# A nanobody on the helical face of a PRD domain

The surface covered by this nanobody was formed by several helices and their connecting loops, with hydrophobic side chains and histidines lying among charged residues. It belonged to a PRD domain-containing protein from Eubacteriales.

Target sequence: MNLNELLMERLNILEENHVICKEAASFSKIAVVHILAEIPDLEESKAVMFITHLAMAVQRILSGEDETALDSEVLKSVMDEPVFRQAQELRDELLQETEIQFPQSEKDFLAVHLCNLLT

Starting nanobody: EVQLVESGGGLVQPGGSLRLSCAASGFTFSRYFMYWVRQAPGKGLEWVSEIAGNGGYTKYADSVEGRFTISRDNAKNTLYLQMNSLRPEDTAVYYCAKDDWQAFLYGGDFISRGQGTLVTVSS

Predicted complex (target, then binder):
Amino acid sequence: MNLNELLMERLNILEENHVICKEAASFSKIAVVHILAEIPDLEESKAVMFITHLAMAVQRILSGEDETALDSEVLKSVMDEPVFRQAQELRDELLQETEIQFPQSEKDFLAVHLCNLLT
Amino acid sequence: EVQLVESGGGLVQPGGSLRLSCAASGFTFSRYFMYWVRQAPGKGLEWVSEIAGNGGYTKYADSVEGRFTISRDNAKNTLYLQMNSLRPEDTAVYYCAKDDWQAFLYGGDFISRGQGTLVTVSS
Repeated sequence: MNLNELLMERLNILEENHVICKEAASFSKIAVVHILAEIPDLEESKAVMFITHLAMAVQRILSGEDETALDSEVLKSVMDEPVFRQAQELRDELLQETEIQFPQSEKDFLAVHLCNLLT
Repeated sequence: EVQLVESGGGLVQPGGSLRLSCAASGFTFSRYFMYWVRQAPGKGLEWVSEIAGNGGYTKYADSVEGRFTISRDNAKNTLYLQMNSLRPEDTAVYYCAKDDWQAFLYGGDFISRGQGTLVTVSS
């Protein structure tokens, strides 16, 4: 099973078991496509953990809950990484694929996580 | 403030059983994946098991599958690990951990985890 199929199956299982709703699953599947196009050699364990956390974050947003804001010193440190601009561009590309309104805290987390995947 | 308190560890002979508990507070327990991780003496953290917030999805490390069972009681805000057929290589400090964007960032170092409970499997 290739990585794309594994990640899609992970999201289907989470949806079938009512861990995430259809809208969260649908957006996360779009993210799989974009992320694997940008990072074709992404390690399986990083990919599975990222997509699971993304799906859970979207589920929280749709339920009206937010995660605690990212530590400002961590955010500043990540903003200095060479790949941060690429991470921001990928984040913004993903967000254009949905009408879901991400709070700024979740946008920041997404950029930081994408930066981690690109490193 | 997130608080996780593990209990139920102890000394047990090979082949024995233990049930670990983790009392959770400070967050909406039922909305988060929970994990058990362990650290053997002189080694790094090893992921053991995970469970989705509603309890509808579980997964285990190959080394414990068939012997350990993760569960949760969302009415009591409690996570459990039933450990059967224990082996000396299961000796470790066991931690429960809350799913967290920040925990994922730092290489599986779970920021929101408890103090741990020691399980010793020895003759």

Every structure and binding effect described here was computed, not measured. Residues are numbered sequentially along each chain, without an antibody numbering scheme.

## Contacts across the three binding loops

The first round put lysine in place of the nanobody's Asn54, threonine in place of Asp99 and valine in place of Leu105. On the target, the asparagine had hydrogen-bonded to the Asn17 and His18 backbone, the aspartate had bonded to His53, and the leucine had rested against Val112 and His113. With these substitutions, the binder was predicted to underperform the starting design. No reliable pose emerged, so the cause remained unclear.

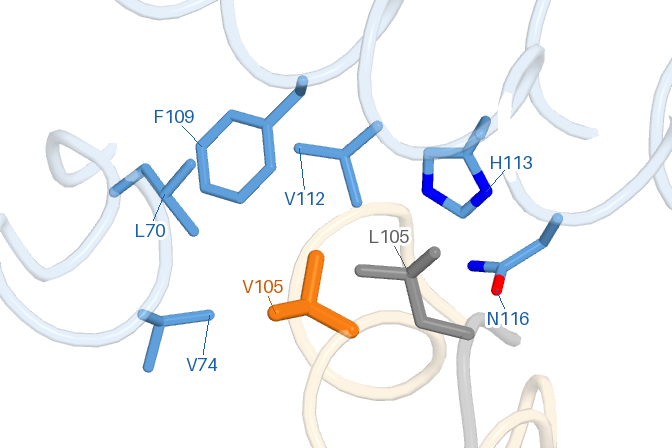
Valine (orange) in place of Leu105 (gray), with target residues in blue, including Val112 and His113. Throughout, dashed lines are the polar contacts of just the one model drawn; the discussion ignores those that don't recur across predictions.

The second round, again from the starting design, put tryptophan in place of Tyr32, valine in place of Asn54 and glutamine in place of Trp101. Tyr32 had bonded to target Glu67, while Trp101 in CDR3 had lain among target His53, Leu54, Ala57, Phe109 and His113. Binding was expected to be weaker than before. The variant could not be placed with confidence, perhaps because glutamine lacks the broad indole surface.

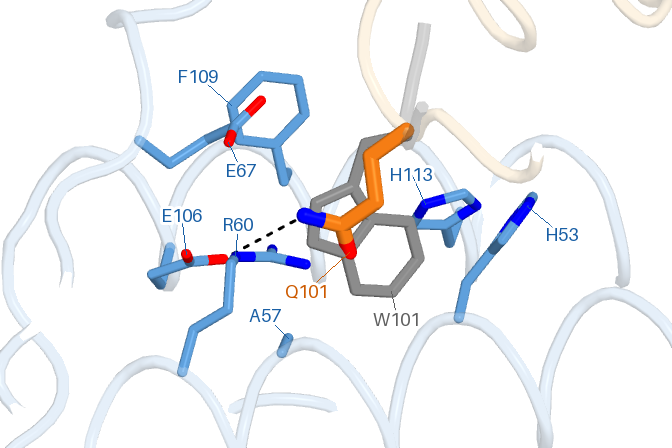
Glutamine in place of Trp101, with target His53, Phe109 and His113.

Next came phenylalanine in place of both Thr28 and Tyr35, and threonine in place of Asp99. Thr28 had lacked a steady partner, and Tyr35 had only grazed target His53, the partner of Asp99. In the modelled complex, this variant bound less favorably than the starting design. Its position was uncertain, though altered polar groups around that histidine may have contributed.

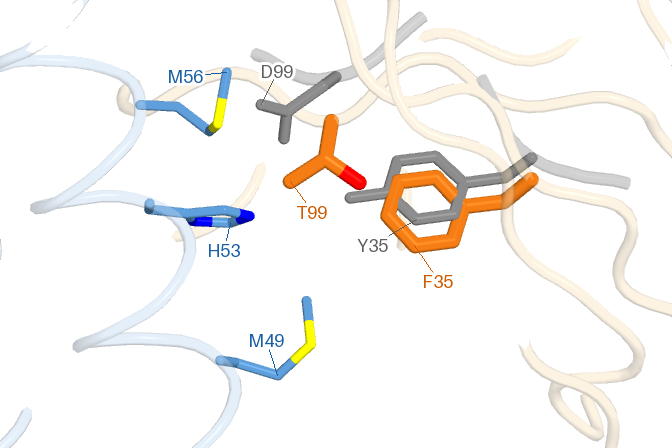
Threonine in place of Asp99 and phenylalanine in place of Tyr35, with target Met49, His53 and Met56.

The fourth round put tryptophan in place of Phe33, tyrosine in place of Gln102 and glutamate in place of Gly108. Phe33 in CDR1 had touched target Leu14, Val19, Thr52 and Met56. In CDR3, Gln102 had brushed target Ala69 to Asp71 and Phe109, and Gly108 had made no steady contact. The variant was predicted to be a far better binder and became the best design so far, carrying all three substitutions forward.

Trp33 kept target Leu14 and Thr52, Glu108 found no steady partner, and Tyr102 settled against target Leu70, Phe109, Val112 and His113. An aromatic ring plausibly suited this largely hydrophobic patch better than an amide, although no substitution was tested alone.

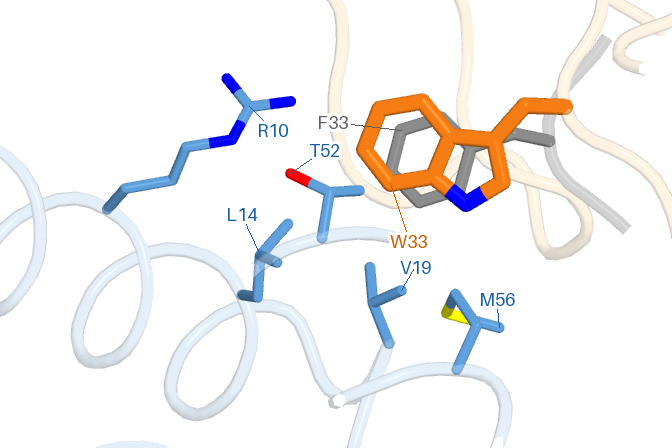
Tryptophan in place of Phe33, with target Leu14, Val19, Thr52 and Met56.

## CDR3 and the helix bearing target His113

The fifth round put tyrosine in place of Trp101 and glycine in place of both Tyr102 and Leu105. Beside the Tyr102 patch, Trp101 had been touching target His53, Met56, Glu67 and Phe109, and Leu105 had met target Leu70, Val78 and Val112. After these substitutions, predicted binding was much looser. No dependable pose remained, possibly because three neighboring side chains had shrunk at once.

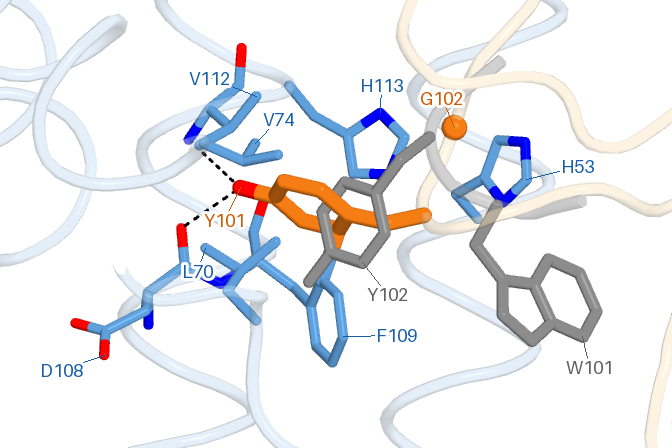
Tyrosine in place of Trp101 and glycine in place of Tyr102, with target His53, Leu70 and Phe109.

The sixth round tried lysine in place of Arg31, glycine in place of Asn54 and tyrosine in place of Phe104. On the target, the arginine had formed salt bridges with Glu65 and Glu67, the asparagine had met His18 and Val19, and the phenylalanine had touched Met49, Val112, His113 and Asn116. The computed consequence was a large loss of binding against the best design so far. Without a trustworthy pose, the loss could not be traced to any one change.

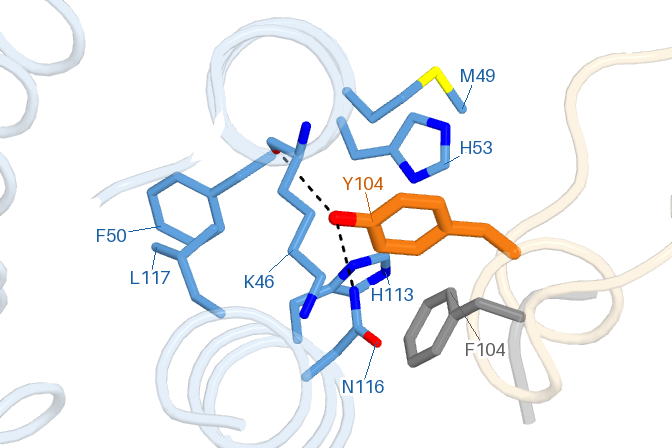
Tyrosine in place of Phe104, with target Met49, His113 and Asn116.

The seventh round combined glycine in place of both Asn54 and Tyr102 with tyrosine in place of Phe104, altering the contact with target His18 and both rings that met target Val112. With these in place, the modelled binder fell far short of the best design so far. Its pose was unresolved, and loss of the ring at position 102 was one plausible cause.

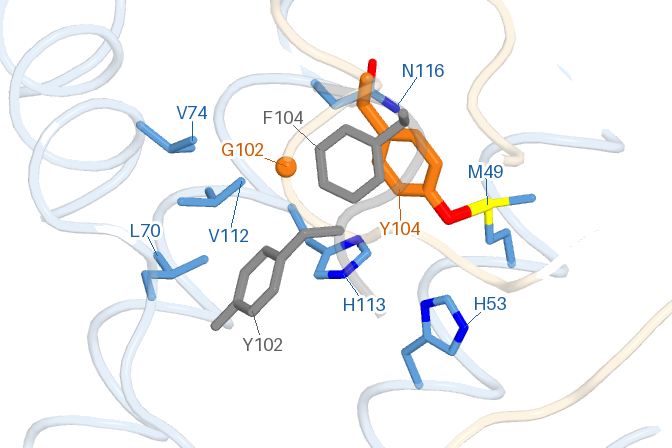
Tyrosine in place of Phe104 and glycine in place of Tyr102, with target Met49, Leu70 and Val112.

The eighth round put lysine in place of the salt-bridging Arg31, and tyrosine in place of both Phe104, beside target Met49, and the unengaged Glu108. Binding was expected to be weaker than for the best design so far. Lys31 merely brushed target Asp66, Tyr104 kept only target Met49 and Asn116, and Tyr108 had no steady partner. The lost salt bridges and packing probably found too little compensation in this pose.

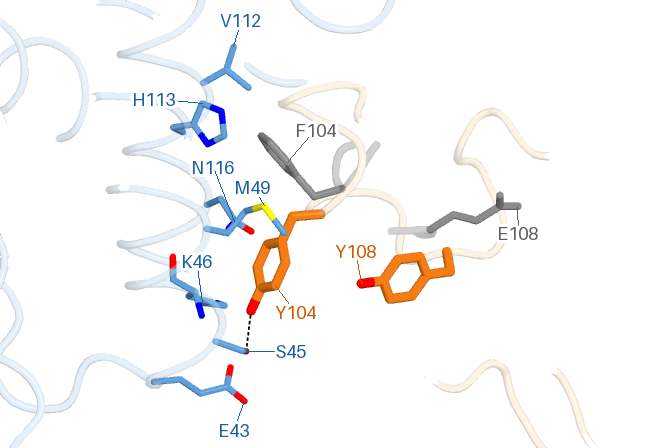
Tyrosine in place of Phe104 and of Glu108, with target Lys46, Met49 and Asn116.

The ninth round put leucine in place of Gly56, which had grazed target Asn17 and Val19, along with glutamate in place of Trp101 and serine in place of Phe104, both neighbors of target His113. In the modelled complex, the variant bound far less favorably than the best design so far. Glu101 still reached target His53 and Phe109, but Ser104 made no lasting contact and Leu56 added little. Exchanging large rings for smaller polar groups probably left too little surface buried.

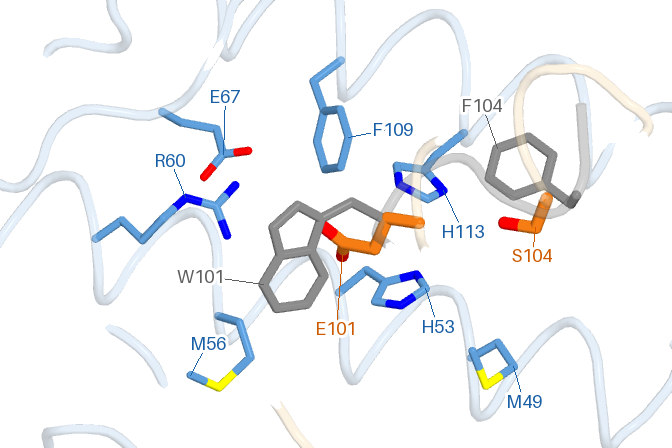
Glutamate in place of Trp101 and serine in place of Phe104, with target Met49, His53 and Phe109.

The tenth round changed the same rings, with glutamine in place of Trp101 and serine in place of Phe104, and put phenylalanine in place of Leu105, beside target Val78 and Val112. The variant was predicted to be a worse binder than the best design so far. Gln101 hydrogen-bonded to target Glu67 and His113, and Phe105 extended to target Glu81, Cys115 and Asn116, while Ser104 scarcely reached the surface. The new contacts apparently did not repay the loss of both rings.

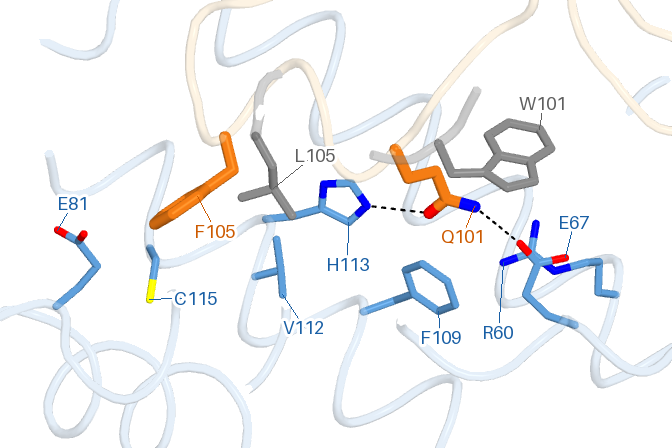
Glutamine in place of Trp101 and phenylalanine in place of Leu105, with target Glu67, Glu81 and His113.

## The patches around target Leu14 and Phe109

The eleventh round, still built on the fourth design, put tyrosine in place of Trp33, histidine in place of Asn54 and phenylalanine in place of Tyr102. Their target partners had included Leu14, His18 and Phe109, respectively. After these substitutions, the binder was predicted to hold much more loosely. No reliable pose was available to explain why, despite the conservative aromatic exchanges.

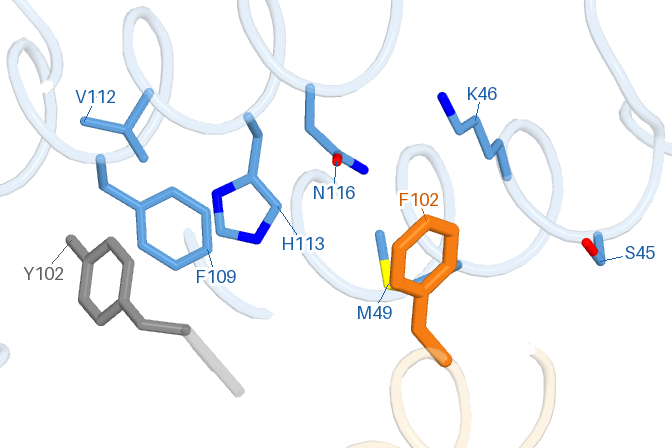
Phenylalanine in place of Tyr102, laid onto the earlier design's pose, with target Phe109, Val112 and His113.

The twelfth round put leucine in place of the lightly engaged Gly56, serine in place of Asp99, which had bonded to target His53, and isoleucine in place of Tyr102, beside target Phe109. Computed binding worsened greatly against the best design so far. The pose was uncertain, but a branched side chain may have been a poor replacement for a flat ring.

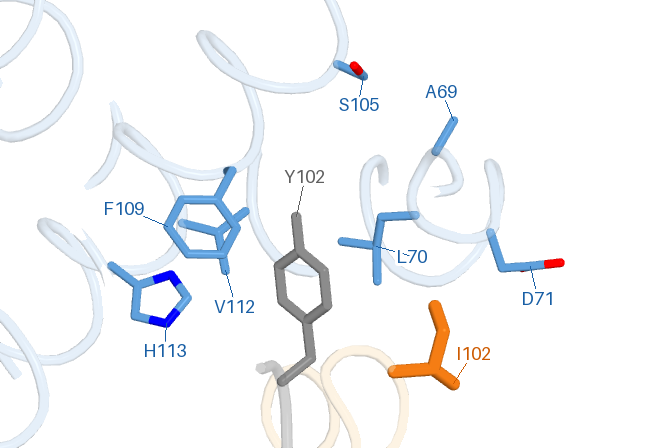
Isoleucine in place of Tyr102, laid onto the earlier design's pose, with target Leu70, Phe109 and Val112.

The thirteenth round restored phenylalanine in place of Trp33, beside target Leu14 and Thr52, repeated isoleucine in place of Tyr102, and put valine in place of Ile111, which had lacked steady contact. With these in place, the binder was predicted to underperform the best design so far by a wide margin. It had no settled pose. Both aromatic substitutions of the fourth round were gone, suggesting that at least one mattered.

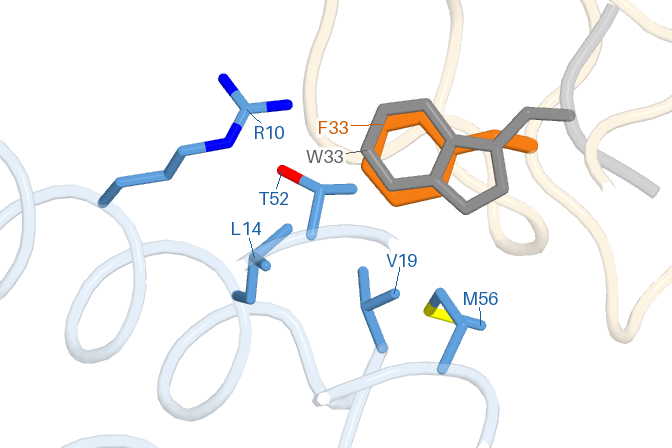
Phenylalanine in place of Trp33, with target Leu14, Thr52 and Met56.

## The charged edge and the flanks of CDR3

The fourteenth round put glutamine in place of Arg31, methionine in place of Tyr102 and leucine in place of Phe104. The arginine had paired with target Glu65 and Glu67, and both rings had touched target Val112 and His113. Binding was expected to be far weaker than for the best design so far. No convincing pose emerged, a hint that hydrophobicity alone might not replace aromatic shape.

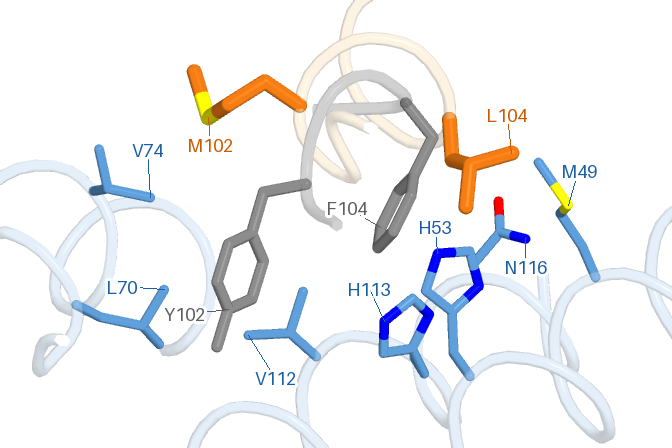
Methionine in place of Tyr102 and leucine in place of Phe104, with target Met49, Val112 and His113.

The fifteenth round put serine in place of Arg31, tyrosine in place of Phe104 and glycine in place of Leu105. Despite its salt bridges, Arg31 had sat near the like charge of target Arg60. Phe104 had touched target Met49 and Val112, and Leu105 had covered target Leu70, Val78 and Val112. In the modelled complex, this variant bound far more favorably, and it became the best design so far with all three substitutions retained.

The pose shifted. Ser31 hydrogen-bonded to target Glu65 and, through its backbone, to target Arg60. Tyr104 lay against target Val74, Val78 and Val112, while Gly105 only skimmed target Asn116. Tyr35 took over from Asp99 in bonding to target His53. Serine may have relieved repulsion, and glycine may have let the tyrosine occupy ground vacated by leucine. Both CDR3 substitutions had appeared in poorer variants, so credit belonged to the combination.

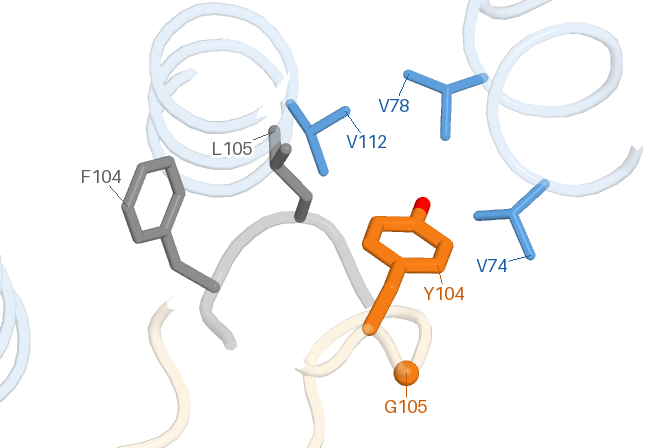
Tyrosine in place of Phe104 and glycine in place of Leu105, with the old binder laid onto the new pose beside target Val74, Val78 and Val112.

The sixteenth round put tyrosine in place of Trp101, alanine in place of the unengaged Gly107 and leucine in place of Asp109, which had touched target Met49. Trp101 had nestled among target Phe50, His53, Leu54, Ala57, Phe109, Leu110 and His113, bonding to target Glu106. The variant was predicted to be a far worse binder than the best design so far. It could not be placed reliably, perhaps because tyrosine filled the indole's pocket poorly.

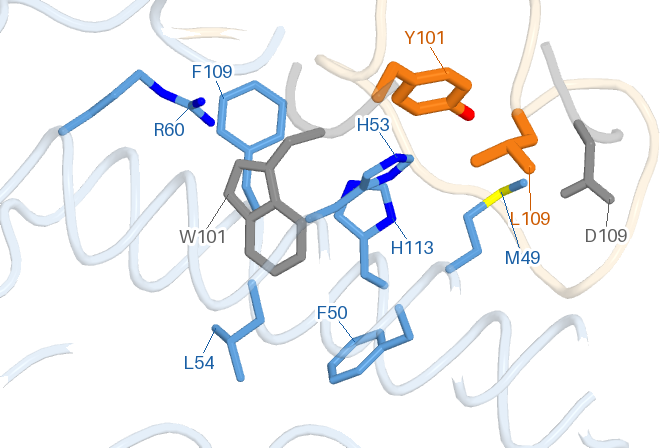
Tyrosine in place of Trp101 and leucine in place of Asp109, laid onto the earlier design's pose, with target Met49, His53 and Phe109.

## The interface as a whole

The best design overall came from the fifteenth round and was predicted to bind far better than the starting nanobody. It carried the new residues Ser31, Trp33, Tyr102, Tyr104, Gly105 and Glu108.

Final sequence: EVQLVESGGGLVQPGGSLRLSCAASGFTFSSYWMYWVRQAPGKGLEWVSEIAGNGGYTKYADSVEGRFTISRDNAKNTLYLQMNSLRPEDTAVYYCAKDDWYAYGYGEDFISRGQGTLVTVSS

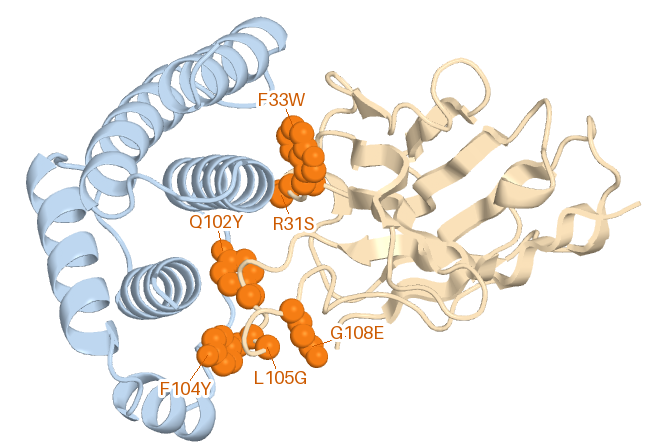
The final complex, with the target pale blue, the binder pale orange and side chains that differ from the start as orange spheres.

The predictions favored an aromatic core edged with hydrogen bonds. Tryptophan at binder position 101 filled the pocket around target His53 and Phe109. Tyrosine at 102 met target Phe109 and, in the final pose, bonded to target Arg60 and Glu106. Tryptophan at 33 covered target Leu14, Thr52 and Met56, and tyrosine at 104, accompanied by glycine at 105, covered the target's valine patch. At the edges, a small polar residue at 31 suited target Arg60 and Glu65, Asn54 held the target's backbone, and Glu50 and Asp99 formed salt bridges with target Arg10 and Arg60, respectively.

The predictions disfavored every variant that replaced the binder's Trp101, Tyr102, Asn54 or Asp99, or removed the ring at 104. Because substitutions always came in groups, these preferences applied most securely to the combinations tried.